Mutating a helical minibinder against an MmcQ/YjbR family protein

The binder covered a surface of loops and strands on an MmcQ/YjbR family DNA-binding protein from a Chloroflexota bacterium. Aromatic and aliphatic side chains made up much of this patch, with arginines and histidines alongside. All structures and binding changes described here came from computer prediction, not laboratory measurement.

Target sequence: MVHERLDETRWRGLLEELRGICLELPEASETLNFGNPWFRAGRRPFAIFSVRDAVPGISFRADPFARELLLDDERYVPTPYLHQHGWVTLRLEEPVDWDEVEEHLLDSYRLQALKRMLRALDD

Starting binder, 80 residues: MERLLRLIREVLAATARAVAERDEDAYLRAAMKFIMDHERLEDALAGVSSEEEAERRYRLFEAVVRYLSAQHEEVFLNPQ

The predicted pose of the binder on its target:
Amino acid sequence: MVHERLDETRWRGLLEELRGICLELPEASETLNFGNPWFRAGRRPFAIFSVRDAVPGISFRADPFARELLLDDERYVPTPYLHQHGWVTLRLEEPVDWDEVEEHLLDSYRLQALKRMLRALDD
Amino acid sequence: MERLLRLIREVLAATARAVAERDEDAYLRAAMKFIMDHERLEDALAGVSSEEEAERRYRLFEAVVRYLSAQHEEVFLNPQ
Repeated sequence: MVHERLDETRWRGLLEELRGICLELPEASETLNFGNPWFRAGRRPFAIFSVRDAVPGISFRADPFARELLLDDERYVPTPYLHQHGWVTLRLEEPVDWDEVEEHLLDSYRLQALKRMLRALDD
Repeated sequence: MERLLRLIREVLAATARAVAERDEDAYLRAAMKFIMDHERLEDALAGVSSEEEAERRYRLFEAVVRYLSAQHEEVFLNPQ
């Protein structure tokens, strides 16, 4: 799946848009893992940028109903190795609808943050 | 801590086999299960009564993730 390091210079415009969405969120951070930028909600990743066959994509967690609906659209594919954990990838082919991307990334952030917050309250 | 160590031994064994066999798919499946199977990880971190112990366990978990990421890069992205 990932066989080369990410060329950040080639994808700088897309990465800047993604960073503008992801890094403004509470306790968000970016790390480089397995050759790809990972965006984290505190300790849990909620978005991963990758490139496959020269096509950039953004991967995110979705609830089962949303994921099922998204996968009927050919722009969305199951995320390799992560699909069983609720992840799906949107291909970022031009033109990119950044409102669509932001909605998905906010939803993913809430899935990761909400579960952690609820458990912290119970403890 | 015993549950977390069991998960760590599991992923290290699986990724070591994947490296020996040059099988990147098996490597990434094992690594992503360790990192992303939140139910297993939550169970391994449950029952911690102090914030200091919770932080120690999370730092160990993070160290393993960093190790797996670095090994993947060395073996599969920049082979010698």

The binder's second helix lay against target F34, W38, Y81 and L82 and reached R44, while its third helix met target R43, F34 and the N-terminal loop. Each round mutated the working design, meaning the best binder up to that point, and was compared with it.

1. The first round introduced E24->P/Y27->F/S69->N. Binder E24 had hydrogen-bonded to target H3, Y27 had grazed target F34, and S69 had rested on F34 while hydrogen-bonding to its backbone. These mutations likely made a better binder, and the variant became the working design. P24 now lay against H3 and F27 against F34, while N69 kept the backbone bond and also reached target N33. A snugger fit around F34 may have helped, though no single mutation could be credited.

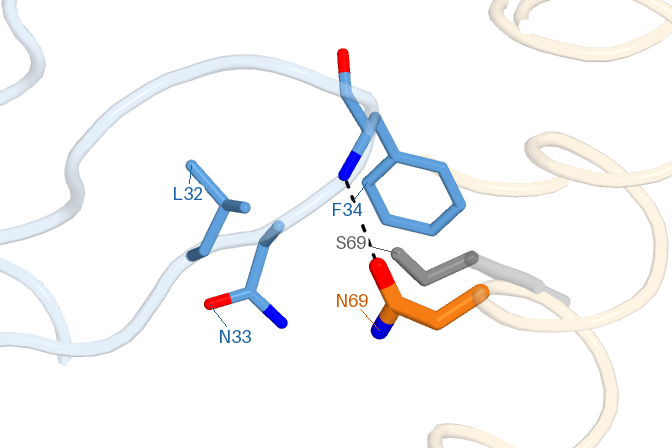
S69->N beside target L32, N33 and F34, with the old side chain gray, the new one orange and target residues blue. Throughout, dashed lines are the polar contacts of just the one model drawn; the discussion ignores those that don't recur across predictions.

2. A31->K replaced a second-helix alanine whose methyl group touched target F34. The bottom line was much poorer predicted binding, and the mutation was dropped. No reliable bound arrangement emerged. A long, charged lysine probably could not be accommodated where the helix ran so close to the aromatic ring.

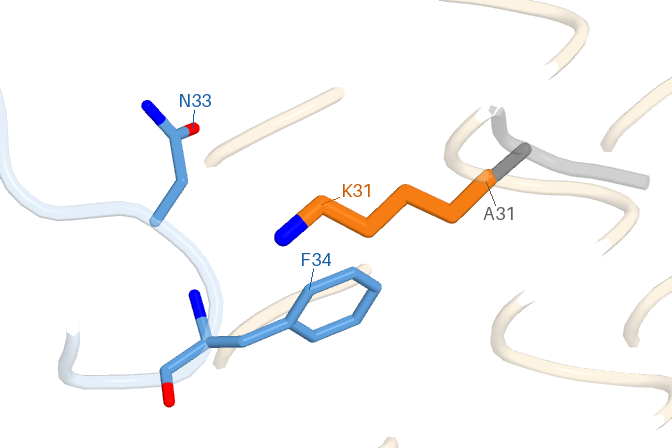
A31->K with target N33 and F34.

3. R40->E reversed the charge of a second-helix residue that had no stable contact with the target. Carrying it, the binder was probably no different in strength, so R40 stayed. E40 made no lasting contact either, which suggested that charge mattered little here. Nearby, binder D43 paired with target R44 and binder M36 moved from target W38 and P45 toward H85, without evident benefit.

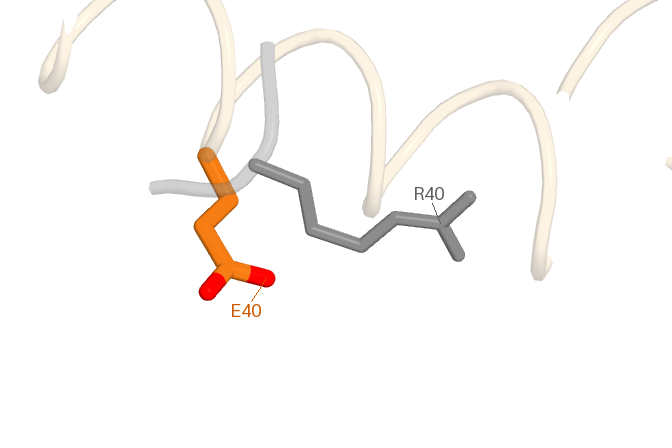
R40->E, with no target residue close enough to draw.

4. Next came F27->I/A31->L/F76->M. Binder F27 and A31 both lay against target F34, and F76 brushed target H3. For this variant, the predicted strength of binding shrank sharply, and it was discarded. I27 and L31 still touched F34, and M76 remained marginal, but binder M32 lost F34 and D25 lost target Y81. Extra bulk at position 31 may have wedged the helix away, although the other mutations could have contributed.

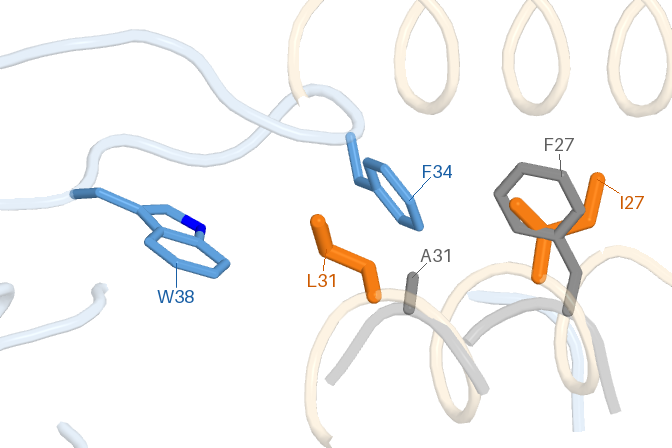
A31->L and F27->I with target F34 and W38.

5. E42->R removed a second-helix glutamate that formed a salt bridge with target R44. The mutation likely left binding on par with the working design, and it was not adopted. R42 found no steady partner. The bridge seemed dispensable, perhaps because water competes well for charged groups at the edge of an interface.

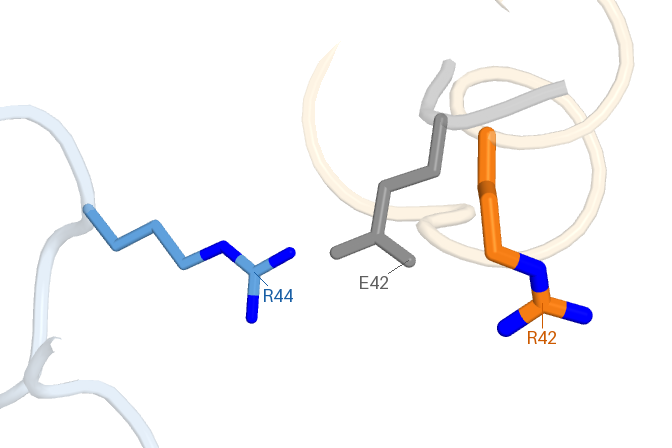
E42->R with target R44.

6. R29->T/A31->Y/Y58->W altered binder residues that rested on target Y81, F34 and R43, respectively. The net result was far poorer computed binding, so the working design stood. T29 scarcely reached Y81, while Y31 and W58 kept the old partners. Binder M32 and I35, however, both lost F34. Crowding by the tyrosine was a plausible cause, but it could not be separated from the other mutations.

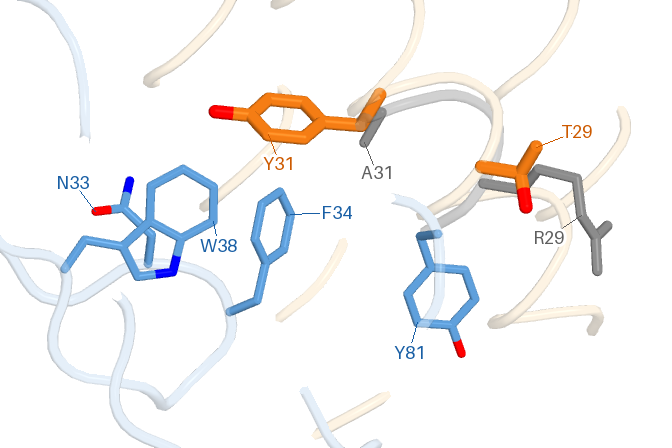
A31->Y and R29->T with target N33, F34, W38 and Y81.

7. K33->R exchanged a second-helix lysine that only skimmed target H85. With this mutation, the binder was probably neither stronger nor weaker, and lysine was retained. The arginine was just as peripheral, so trading one long cation for another presumably offered the target nothing new.

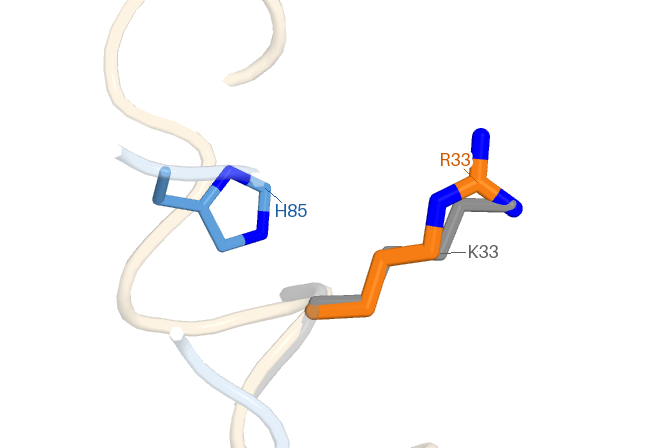
K33->R with target H85.

8. This round combined A31->M/I35->K/N78->K. Binder A31 touched target F34, I35 touched F34 and W38, and N78, in the terminal loop, grazed target R5. Predicted binding strength fell steeply, and none of the mutations was kept. M31 still met F34, K35 held only W38, and K78 had no regular contact. Binder M36 also lost target W38 and P45. Either bulk at position 31 or a charge beside the aromatic rings could have been responsible.

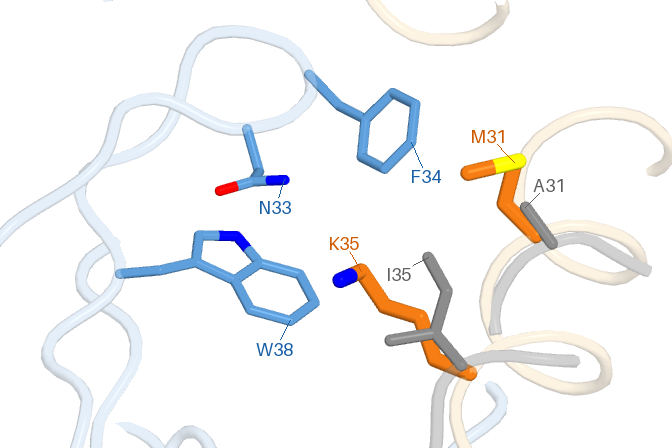
I35->K and A31->M with target N33, F34 and W38.

9. N69->F replaced the third-helix asparagine that touched target N33 and F34 and hydrogen-bonded to the F34 backbone. This likely made a far poorer binder, and it was rejected. The complex could not be modelled with confidence. A phenylalanine side chain cannot form that hydrogen bond, and its ring was probably too large for the space against the target's backbone.

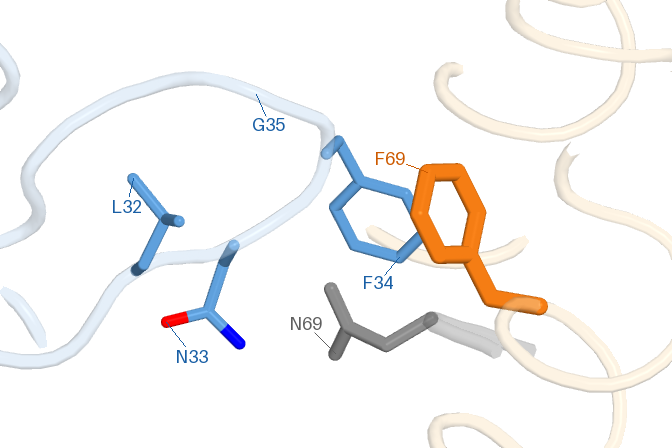
N69->F laid onto the earlier design's pose, with target L32, N33, F34 and G35.

10. N69->T put a shorter, branched polar residue at the same site beside target N33 and F34. On balance, predicted binding was poorer, so asparagine remained. T69 preserved the backbone bond and the contact with F34 but did not reach N33, and binder R29 slipped off target Y81. The hydrogen bond alone was apparently not enough, and asparagine's reach or shape seemed to matter too.

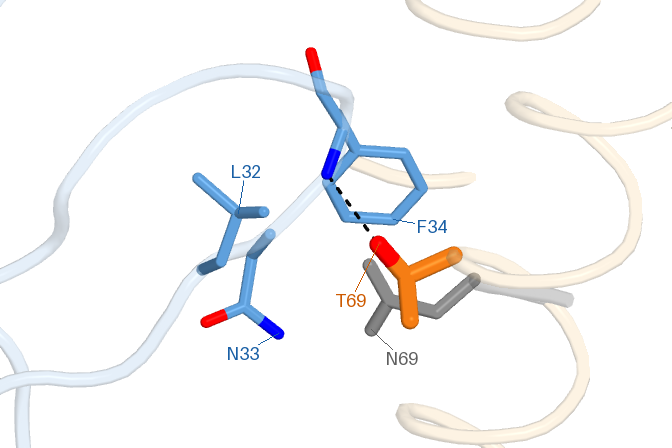
N69->T with target L32, N33 and F34.

11. P24->S changed the proline at the start of the second helix, which leaned on target H3. Carrying serine, the binder probably bound about as well as before, and proline stayed. S24 hydrogen-bonded to H3, as the original glutamate had. Histidine can offer either a polar partner or a flat ring, which may explain this tolerance.

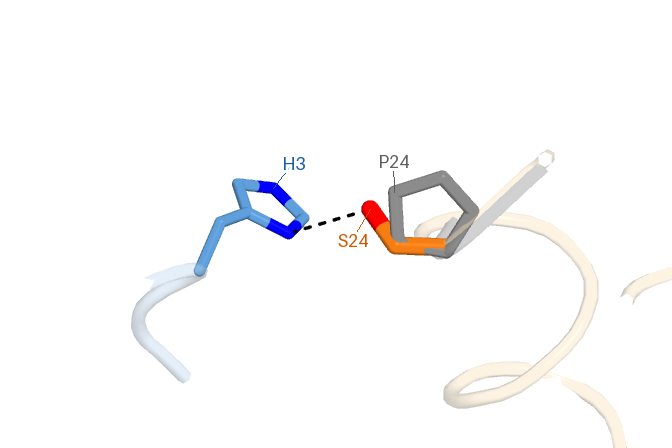
P24->S with target H3.

12. I35->T/Y58->I/F76->L followed. Binder I35 lay against target F34 and W38, Y58 against target R43, and F76 only just reached target H3. The expected strength of binding shrank, and the set was abandoned. T35 and I58 kept their partners, L76 settled onto H3, and binder E62 took over the R43 salt bridge from E55. The contacts gave no clear explanation, though threonine offers aromatic rings less nonpolar surface than isoleucine does.

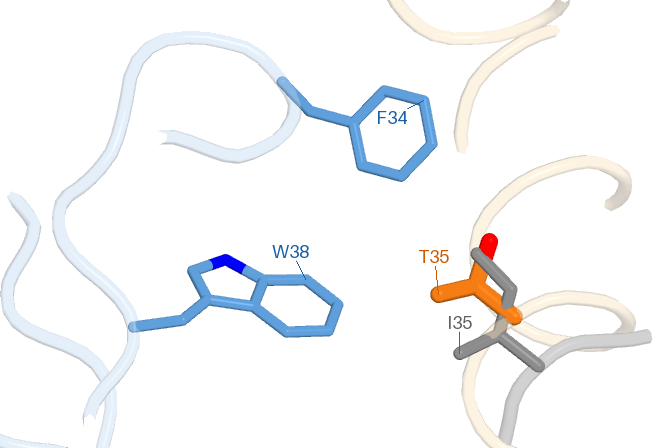
I35->T with target F34 and W38.

13. K33->E/E42->F/E55->P changed a lysine at the fringe of target H85 and the glutamates that bridged to target R44 and R43. The variant was likely level with the working design and was not taken forward. E33 hydrogen-bonded to target Q84 and H85, F42 hardly met R44, and P55 had no stable contact, while binder E39 engaged R44. Either the lost bridges were worth little or the new bonds made up for them.

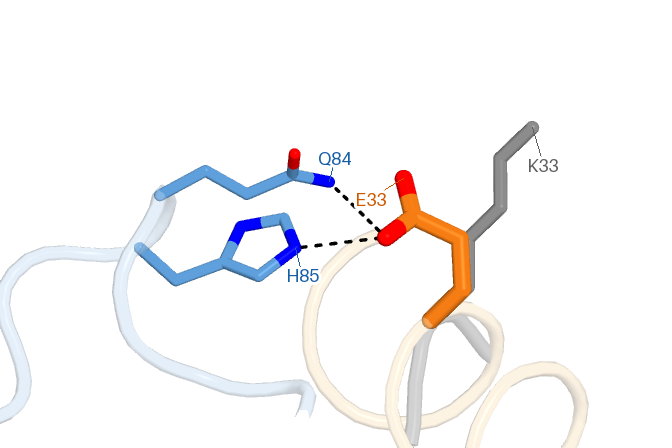
K33->E with target Q84 and H85.

14. L28->V shortened a second-helix leucine that spanned target F34 and Y81. The upshot was much poorer predicted binding, and leucine was kept. V28 reached only Y81, while binder M32 lost F34 and D25 no longer lay against Y81. Although valine is also hydrophobic, it was probably too short to fill the space between the rings, loosening the neighbouring contacts.

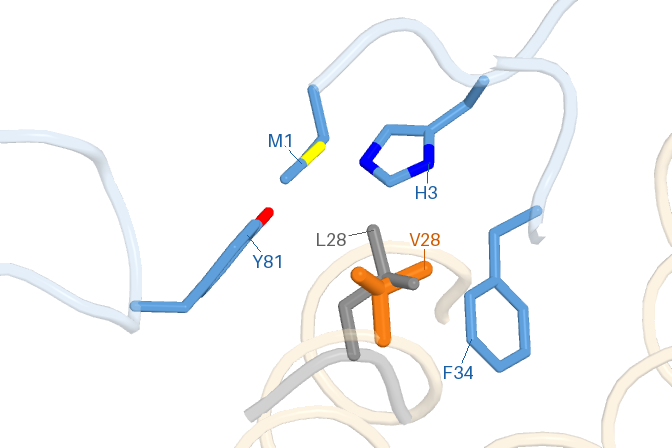
L28->V with target M1, H3, F34 and Y81.

15. Q71->L replaced a third-helix glutamine with no consistent target contact. Carrying it, the binder was probably stronger, and this became the working design. L71 did not engage the target either. Binder E39 gained contacts with target R44, I35 lost F34, and M36 shifted from W38 and P45 to H85. The same shifts had brought no gain in round 13, so they did not explain the result. Leucine may instead have steadied the binder's own helices.

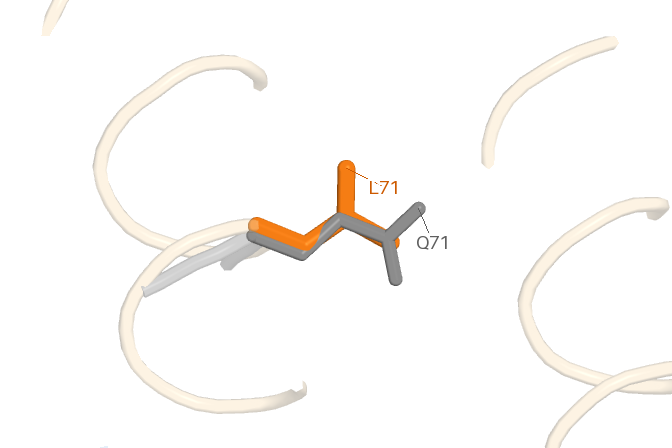
Q71->L, with no target residue close enough to draw.

16. N78->Y changed the loop asparagine, which by now hydrogen-bonded to target R5. For this variant, modelled binding weakened, so N78 stayed. The tyrosine lay against R5 without the hydrogen bond, and the previous round's shifts at binder I35, M36 and E39 reversed. A compact polar partner seemed to suit the arginine better than a ring did.

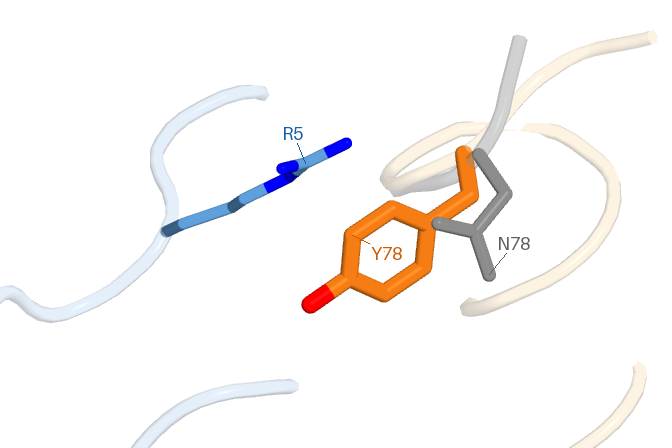
N78->Y with target R5.

17. F27->L removed a second-helix ring that rested on target F34. The resulting binder was likely on par with the working design, which was left unchanged. L27 made no steady target contact, and binder D25 gained a hydrogen bond to target H3. The ring contact therefore appeared dispensable, or at least easily offset.

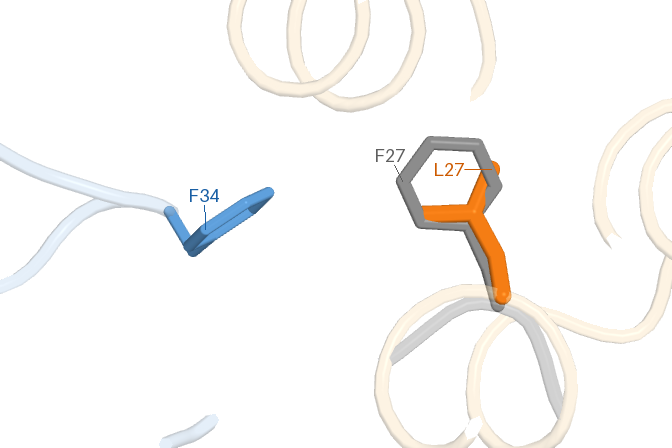
F27->L with target F34.

18. E39->R/L68->I/E73->K altered both helices of the interface. Binder E39 contacted target R44 and hydrogen-bonded to Q112, L68 touched target F34, and E73 formed a salt bridge with target R5. Overall, predicted binding was poorer, and the mutations were set aside. I68 still met F34, but R39 and K73 found no lasting partners, and binder D43 lost its bridge to R44. Positive charges near target arginines were plausibly unfavorable, though no mutation was tested alone.

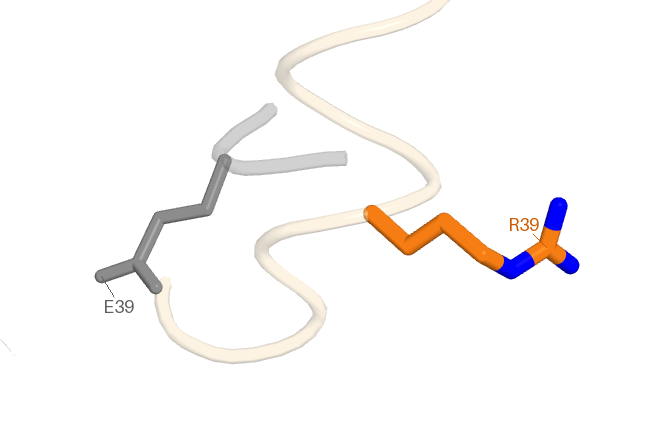
E39->R, with the old binder laid onto the new pose and no target residue close enough to draw.

The best design came from round 15 and carried E24->P/Y27->F/S69->N/Q71->L. It was predicted to bind far better than the starting binder, with a confidently modelled interface.

Final binder: MERLLRLIREVLAATARAVAERDPDAFLRAAMKFIMDHERLEDALAGVSSEEEAERRYRLFEAVVRYLNALHEEVFLNPQ

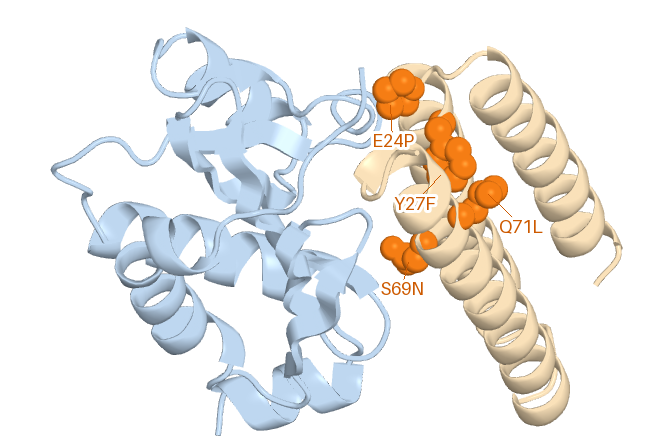
The whole final complex, with the target pale blue, the binder pale orange and the side chains that differ from the start as orange spheres.

For this target, the predictions favored a close, largely hydrophobic fit around F34 and its neighbours W38, Y81 and L82. The clearest preferences in the binder were leucine at 28 to span F34 and Y81, a small alanine at 31, and asparagine at 69 to touch N33 and hydrogen-bond to the F34 backbone. Binder M32, I35, L68 and H72 completed this core, though they were never mutated alone. Away from the contact surface, leucine was favored over glutamine at 71.

At the rim, the predictions favored asparagine at binder position 78 and, less certainly, glutamates at 39 and 73 facing target R44 and R5. Positions 24, 27, 33, 40 and 42 tolerated the single mutations tried. The changes to avoid were shortening L28, enlarging A31, placing a bulky ring at 69 or 78 and, more tentatively, making I35 polar or charged.